Mutations in a helical minibinder against the MT0489/Rv0472c C-terminal domain

A tryptophan near the end of a target helix marked one edge of the binding site, which ran across a mostly hydrophobic face with charged residues at its rim. The target was the tetracycline repressor-like MT0489/Rv0472c C-terminal domain-containing protein, and the binder was a 72-residue minibinder with two helices. All structures and effects here were computed, not measured, with each outcome resting on a prediction model's rating of the interface.

Target sequence: MEDILGREFKSRGFDPKLAPLYAQALVGMVALTGQWWLDVRKPKKAEVAAHLVNLAWHGLDGLEPKPRLIGHRKS

Starting binder: MSKKEQAELFKKLFGAALRKAFARFTDDEEEEEEEEEEEEEEEEEEDIDDLIEIITLISKQAEKQVKEALSQ

Folding the sequences together gives this model.
Amino acid sequence: MEDILGREFKSRGFDPKLAPLYAQALVGMVALTGQWWLDVRKPKKAEVAAHLVNLAWHGLDGLEPKPRLIGHRKS
Amino acid sequence: MSKKEQAELFKKLFGAALRKAFARFTDDEEEEEEEEEEEEEEEEEEDIDDLIEIITLISKQAEKQVKEALSQ
Repeated sequence: MEDILGREFKSRGFDPKLAPLYAQALVGMVALTGQWWLDVRKPKKAEVAAHLVNLAWHGLDGLEPKPRLIGHRKS
Repeated sequence: MSKKEQAELFKKLFGAALRKAFARFTDDEEEEEEEEEEEEEEEEEEDIDDLIEIITLISKQAEKQVKEALSQ
């Protein structure tokens, strides 16, 4: 699974080593938000799902293959 | 990134994440097996059912997102 994702990353100009990072971040988003929701029970399940999909979709839309670290260093 | 490239990456990354999150929520069956007779862990089963439903709703919404993006 992650090796396939790594190939997709490489073919699109991303560092293939980032595939596990993004996969883990998305797992955490789903799992931790779900566990948090069990405590709060708001908003409704369908609203949670819509917001998480919206966040992930738009995050990938603006995703830069080589994002710059915030700061003004060149190297 | 083009809309088609975004949709393909989104499907693969988010689909993999949903499968892993599902596995995490259901991976504790061995412990329930030892205590199943007395408690059933009814509260935990209802929580797991709710988490699975959220994953299911996320999966359905994600498919709609991809379909909409590819149709435009």

Each design was made from the best one so far, called the working design. Mutated residues always belonged to the binder.

1. The first design put arginine in place of Lys20, alanine in place of Glu36, glutamate in place of Asp47 and leucine in place of Ile54. Lys20 and Asp47 had formed salt bridges with target Glu2 and Arg41, respectively, and Ile54 had rested on target Trp37 and Lys45. Computed binding was about unchanged, and the starting binder was kept. Both bridges disappeared, perhaps offset by Arg20 hydrogen-bonding to target Gln24 and Leu54 reaching target Val48.

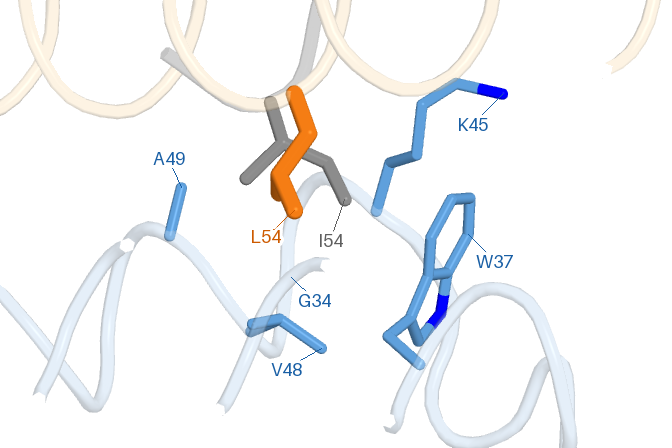
Leucine (new side chain, orange) in place of Ile54 (old, gray), with target residues in blue, including Trp37, Lys45 and Val48. Each close-up shows one of several predicted models, with close polar atoms joined by dashes; only those that persist from model to model count as bonds in the text.

2. Valine went in place of Leu13, methionine in place of Arg19, and phenylalanine in place of both Leu18 and Leu51. Leu13 had nestled among target Leu5, Phe9, Tyr22, Ala23 and Leu26, while Leu18 had met target Val30. This design scored far below the start. Val13 reached only Leu5 and Leu26 of that pocket, and Phe18 made no lasting contact. The shorter valine probably left the pocket underfilled, although its effect was not isolated.

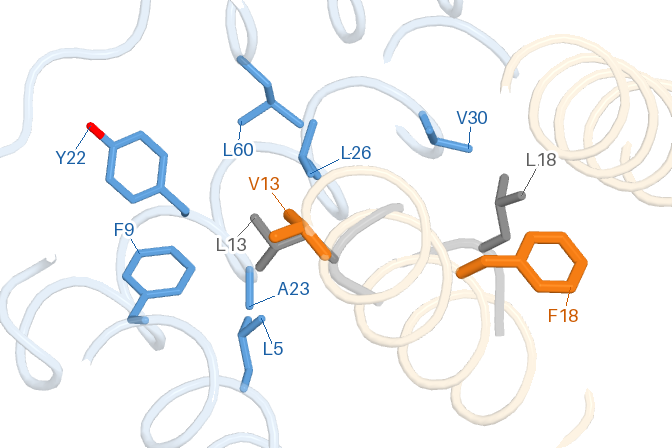
Valine in place of Leu13 and phenylalanine in place of Leu18, with target Leu5, Phe9, Leu26 and Val30.

3. The first helix received valine in place of Lys3, methionine in place of Phe10 and isoleucine in place of Leu13. Phe10 had lain against target Ala56, Trp57 and Leu60, and Lys3 had grazed that tryptophan. The calculation disfavored the combination. Met10 kept the same partners, but Ile13 lost target Tyr22 and Ala23. Isoleucine branches closer to the backbone than leucine, so shape may have mattered even at equal size.

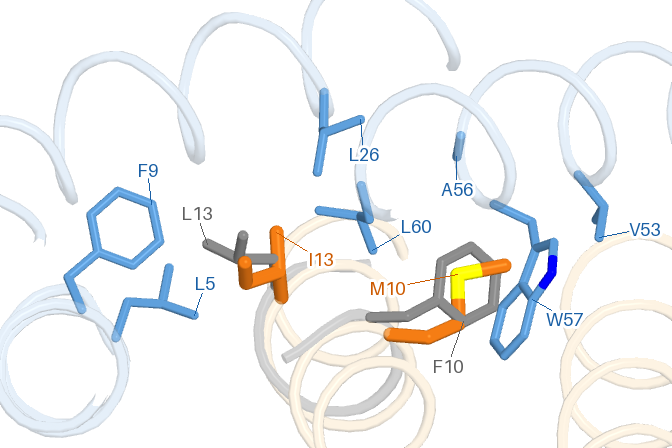
Isoleucine in place of Leu13 and methionine in place of Phe10, with target Phe9, Leu26 and Trp57.

4. Asparagine in place of Phe10 came with tyrosine in place of Ala16 and leucine in place of Ala17. Ala16 had touched target Met1, and Ala17 target Leu26 and Val27. Computed binding went down sharply. The binder could not be placed reliably, leaving no new contacts to read. A polar amide at a hydrophobic position and crowding where the alanines had been were both plausible causes.

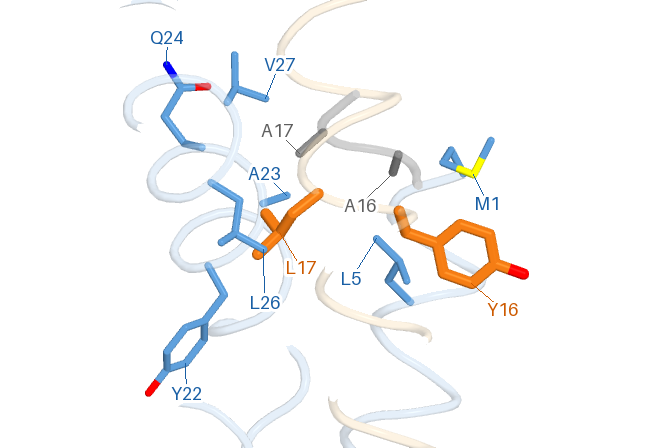
Leucine in place of Ala17 and tyrosine in place of Ala16, overlaid on the earlier pose near target Met1, Leu26 and Val27.

5. This design had tyrosine in place of Gln6, glutamine in place of Leu13 and valine in place of Phe14. Gln6 had hydrogen-bonded to the backbone of target Trp57, and Phe14 had spanned target Leu26, Met29, Val30, Val53 and Ala56. The mutations were predicted to destabilize the complex severely. No dependable arrangement emerged, possibly because two neighboring core positions lost hydrophobic surface together.

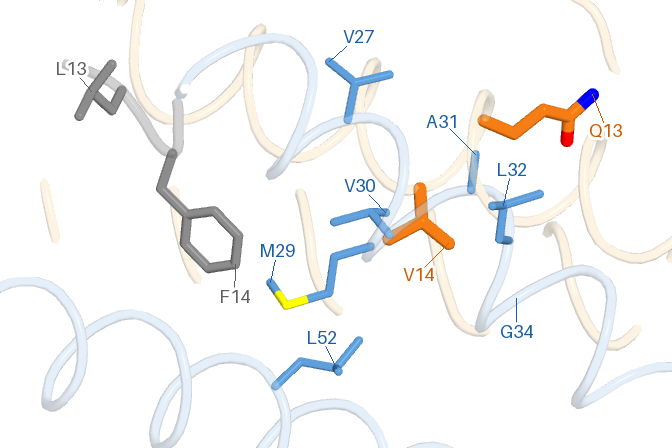
Valine in place of Phe14 and glutamine in place of Leu13, overlaid on the earlier pose with target Met29, Val30 and Leu52.

6. Phenylalanine was put in place of Ala7, asparagine in place of Asp50 and leucine in place of Gln65. Ala7 and Gln65 had both touched target Trp57, while Asp50 had formed salt bridges with target Arg41 and Lys45. The set was strongly disfavored by the calculation, and its docking was uncertain. Neutral asparagine could not keep those bridges, and the new ring may have crowded the tryptophan.

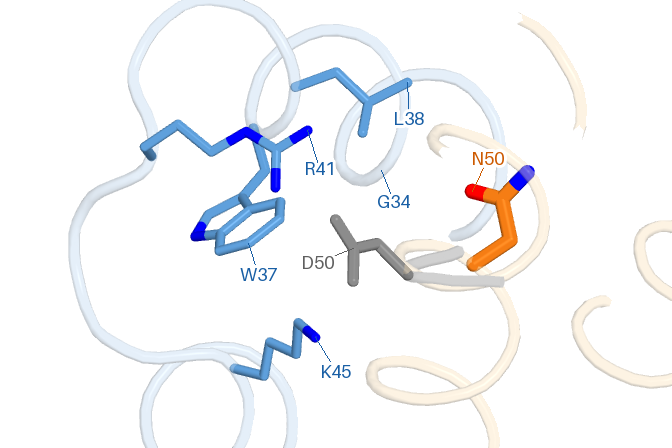
Asparagine in place of Asp50, laid onto the earlier pose beside target Trp37, Arg41 and Lys45.

7. Tyrosine went in place of both Glu5 and Glu8, which had brushed target Arg12, and asparagine in place of Gln6, which had contacted target Trp57, Leu60 and Asp61. The design scored below the start. Tyr5 lay against target Arg12, while Asn6 hydrogen-bonded to target Asp61 and gave up its other partners. One carbon shorter than glutamine, it apparently could not reach the tryptophan's backbone.

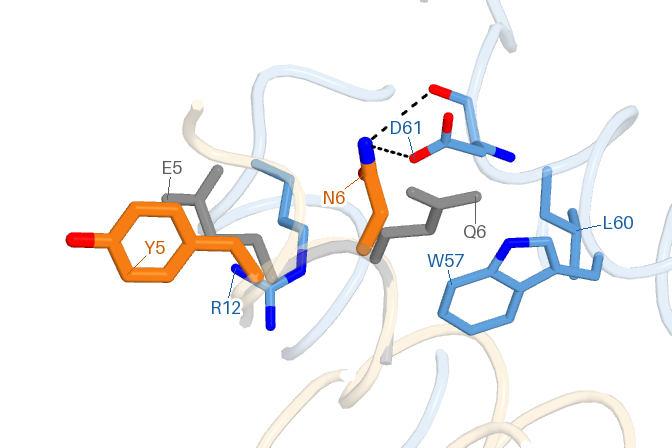
Asparagine in place of Gln6 and tyrosine in place of Glu5, with target Arg12, Trp57 and Asp61.

8. The mutations were phenylalanine in place of Gln6, glutamate in place of Phe14, and tyrosine in place of both Leu9 and Ile55. Leu9 had leaned on target Phe9, and Ile55 had skimmed target Val30. A large reduction in affinity was expected, and the model found no convincing placement. Burying a glutamate against the hydrophobic face was a likely cost, among several.

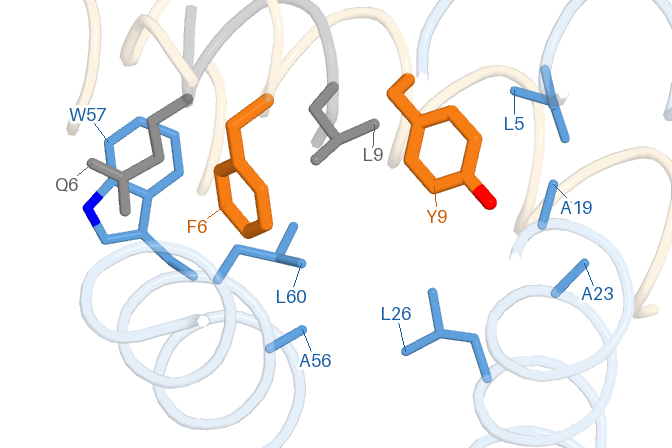
Tyrosine in place of Leu9 and phenylalanine in place of Gln6, superimposed on the earlier pose with target Leu5, Trp57 and Leu60.

9. Aspartate in place of Glu5 and lysine in place of Gln6 joined alanine in place of Lys12 and glycine in place of Arg24. Lys12 had paired with target Glu8, and Arg24 had just reached target Val27. Computed binding went down. Asp5 and Lys6 gained salt bridges to target Arg12 and Asp61, respectively, but the bridge from position 12 was gone. The contacts left the result unexplained, though glycine may have loosened the helix.

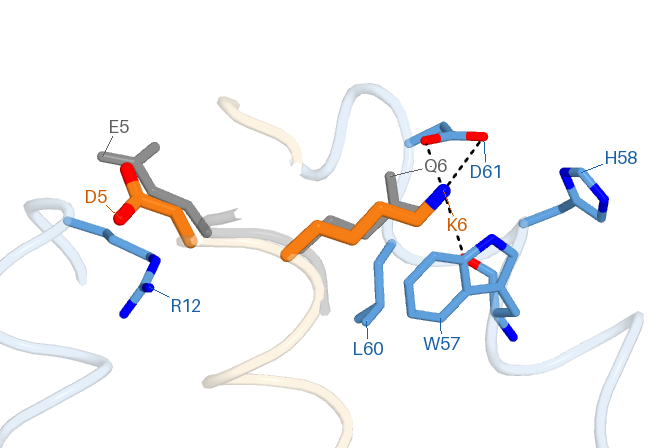
Lysine in place of Gln6 and aspartate in place of Glu5, with target Arg12, Trp57 and Asp61.

10. Methionine went in place of Gln6 and leucine in place of Phe10, both beside target Trp57, with tyrosine in place of Ile58, which had sat against target Val30 and Ala49. The result scored far below the start. Its binding geometry was unresolved, but tyrosine may have been too bulky for the site, or leucine a poor substitute for the ring.

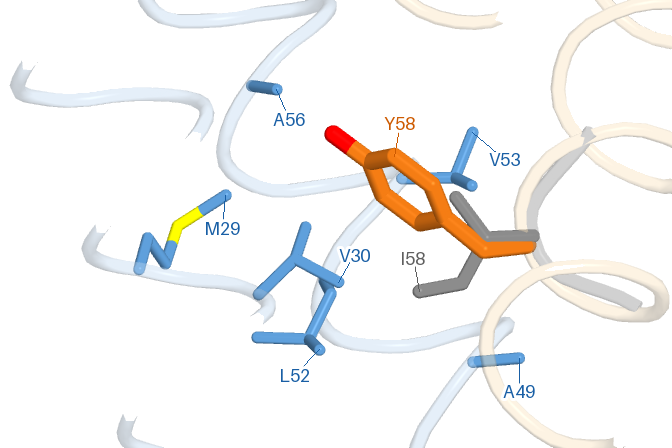
Tyrosine in place of Ile58, with target Val30, Ala49 and Val53.

11. This design combined lysine in place of Gln6, histidine in place of Glu8, methionine in place of Phe14 and leucine in place of Glu29. Only Gln6, at target Trp57, and Phe14, on the central hydrophobic face, had made substantial contacts. The calculation favored the set, and it became the working design. Lys6 kept the backbone hydrogen bond to target Trp57 and added a salt bridge to target Asp61, while Met14 only grazed target Leu26 and Ala56. The charge pair may have helped, but it had also formed in design 9, so lysine alone could not be credited.

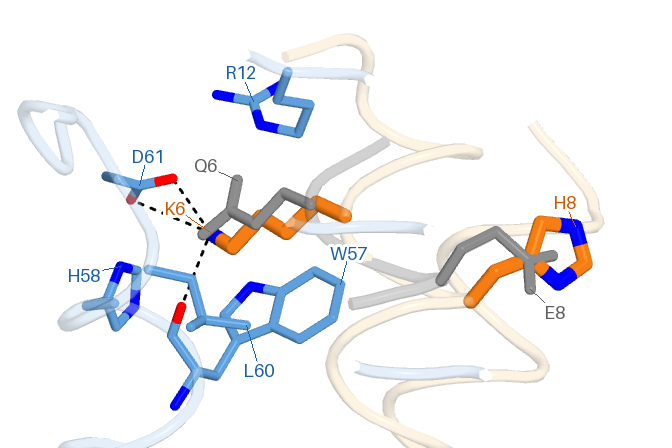
Lysine in place of Gln6 and histidine in place of Glu8, with target Arg12, Trp57 and Asp61.

12. Glutamine was put in place of Leu9, tyrosine in place of Phe25, isoleucine in place of Leu51 and serine in place of Gln61. On the target, their partners had included Phe9, Ala31, Leu38 and Val53, respectively. Computed binding fell steeply, with no trustworthy pose. Added polarity at several hydrophobic contacts was a reasonable suspect.

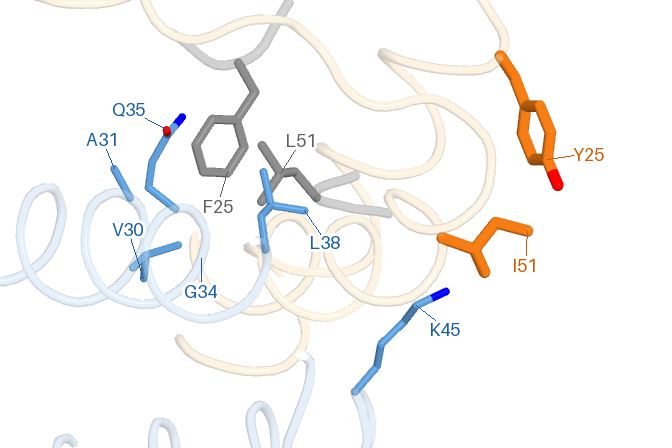
Tyrosine in place of Phe25 and isoleucine in place of Leu51, overlaid on the earlier pose near target Ala31, Gly34 and Leu38.

13. The second helix received arginine in place of Glu44, isoleucine in place of Glu45 and glutamate in place of Asp47. Only Asp47 had engaged the target, at Leu38 and Arg41. These mutations were expected to enhance affinity, and all three entered the working design. Glu47 kept the leucine contact without the salt bridge, and the other two stayed off the target, so contacts did not explain the gain. Reduced repulsion within this very acidic binder stretch was one possibility.

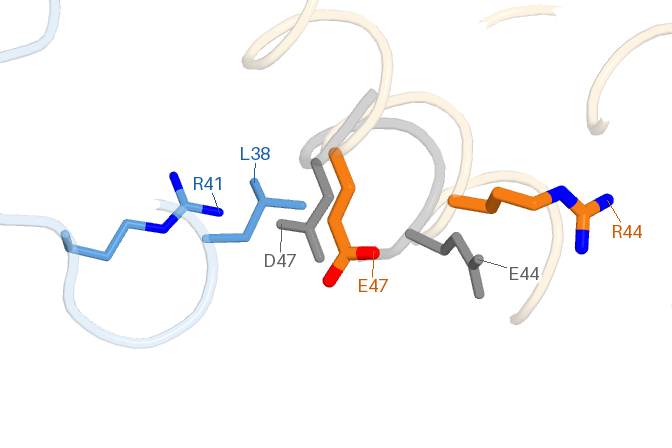
Glutamate in place of Asp47 and arginine in place of Glu44, with target Leu38 and Arg41.

14. Tryptophan went in place of both Glu5 and Asp50, alanine in place of Lys6 and leucine in place of Met14. The three charged residues had made polar contacts with target Arg12, Arg41, Lys45, Trp57 and Asp61. The design scored far below the working design and had no well-defined position on the target. Removing salt bridges at both ends of the interface probably contributed.

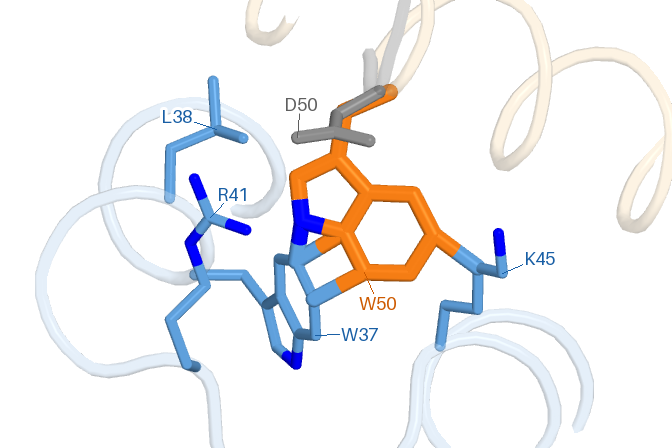
Tryptophan in place of Asp50, with target Trp37, Arg41 and Lys45.

15. Aspartate in place of Glu5 accompanied glutamine in place of Lys60 and alanine in place of Gln61. Glu5 had engaged target Arg12 and Gln61 target Val53, while Lys60 had no regular partner. Computed binding held about level, and the working design stayed. Asp5 only brushed the arginine and Ala61 still met the valine, suggesting that these edge positions tolerated shorter side chains.

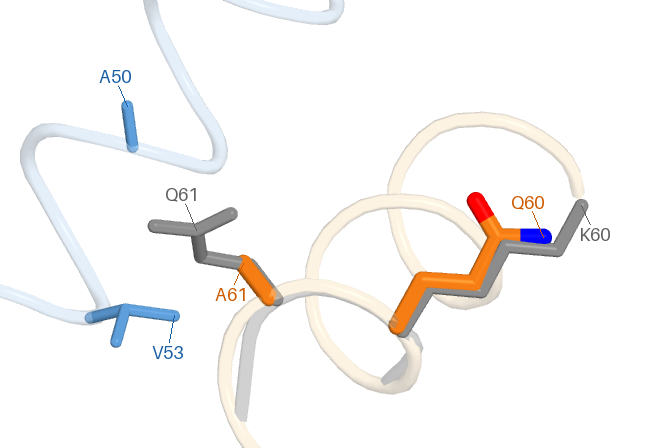
Alanine in place of Gln61 and glutamine in place of Lys60, with target Ala50 and Val53.

16. Glutamate went in place of Ala16, which had lightly touched target Met1 and Leu5, with isoleucine in place of the loop residue Glu35 and alanine again in place of Gln61. The calculation showed no clear preference, so nothing was carried forward. Glu16 merely skimmed target Met1 and Ala23, Ile35 stayed clear, and Ala61 retained target Val53, which probably explained the indifference.

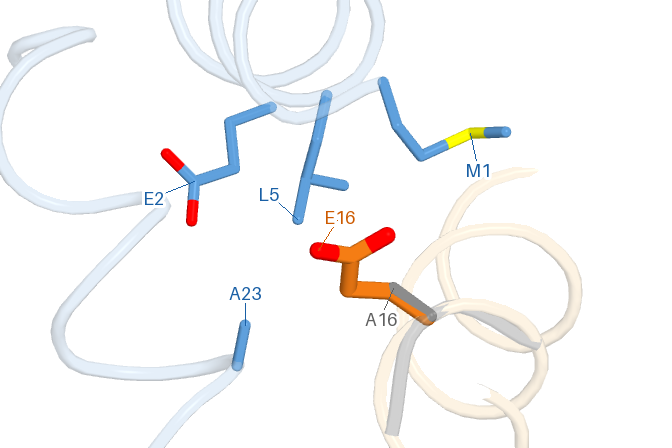
Glutamate in place of Ala16, with target Met1, Leu5 and Ala23.

17. The binder took glutamate in place of Met1, isoleucine in place of Ala17, threonine in place of Leu51 and methionine in place of Gln65. Their target partners had included Leu60, Val27, Gly34 and Trp57, respectively. Marked destabilization of the complex was predicted. Ile17 added target Met1, but Glu1 lost contact, Thr51 scarcely reached target Leu38, and binder Lys6 lost its backbone hydrogen bond. Weaker packing at both ends seemed to outweigh the additions.

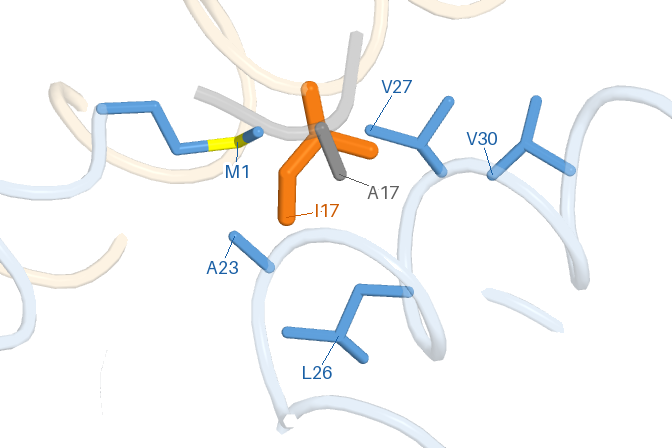
Isoleucine in place of Ala17, with target Met1, Leu26 and Val27.

18. Phenylalanine was put in place of Glu5, methionine in place of Phe10, alanine in place of Leu13 and isoleucine in place of Leu57. Leu13 had contacted target Leu5, Phe9 and Tyr22, and Leu57 target Lys45 and Ala46. The set was expected to reduce affinity greatly. Met10 kept its partners and Ile57 added target Ala49, but Ala13 hardly entered its pocket and binder Lys6 again lost its hydrogen bond. Poor pocket filling was a likely factor, as with valine earlier.

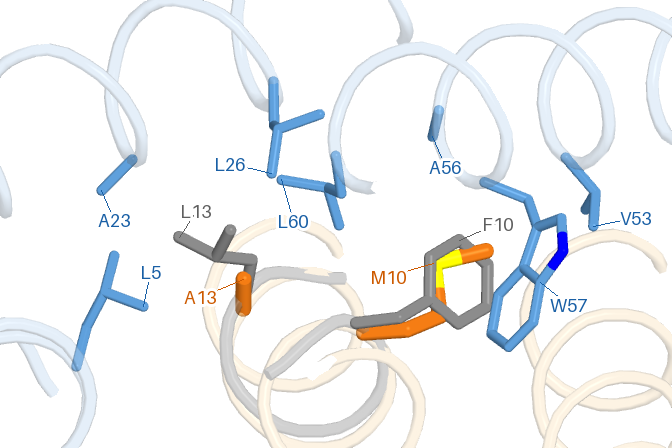
Methionine in place of Phe10 and alanine in place of Leu13, with target Leu5, Leu26 and Trp57.

Design 13 was the best overall and scored above the start, with a moderately confident predicted interface. It carried Lys6, His8, Met14 and Leu29 from design 11, plus Arg44, Ile45 and Glu47.

Final binder: MSKKEKAHLFKKLMGAALRKAFARFTDDLEEEEEEEEEEEEEERIEEIDDLIEIITLISKQAEKQVKEALSQ

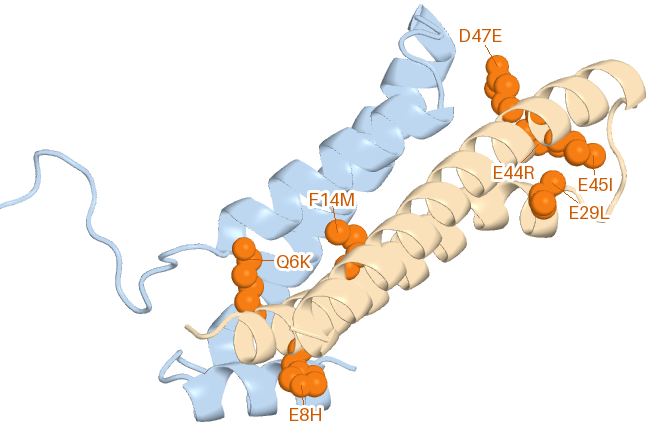
The final complex, with the target pale blue, the binder pale orange and side chains differing from the start as orange spheres.

Because mutations always came in groups, the target's preferences at single positions remained inferences. On the binder's first helix, the predictions favored Phe10 against target Ala56, Trp57 and Leu60, and Leu13 in the pocket of target Leu5, Phe9 and Tyr22. Every design that replaced either scored lower. Position 6 suited a long hydrogen-bond donor, glutamine or lysine, that reached the backbone of target Trp57, with lysine also pairing with target Asp61. Position 14 accepted phenylalanine or methionine, and positions 7 and 17 did best as alanine.

On the second helix, the predictions favored acidic Asp50 facing target Arg41 and Lys45, Leu51 over target Gly34 and Leu38, and aliphatic side chains at positions 54, 57 and 58. Binder positions 47 and 61 and the connecting loop left room for variation. The calculation generally disfavored designs that shortened the pocket leucine, put polar groups on the hydrophobic face, added bulk at close contacts or removed the charge at position 50.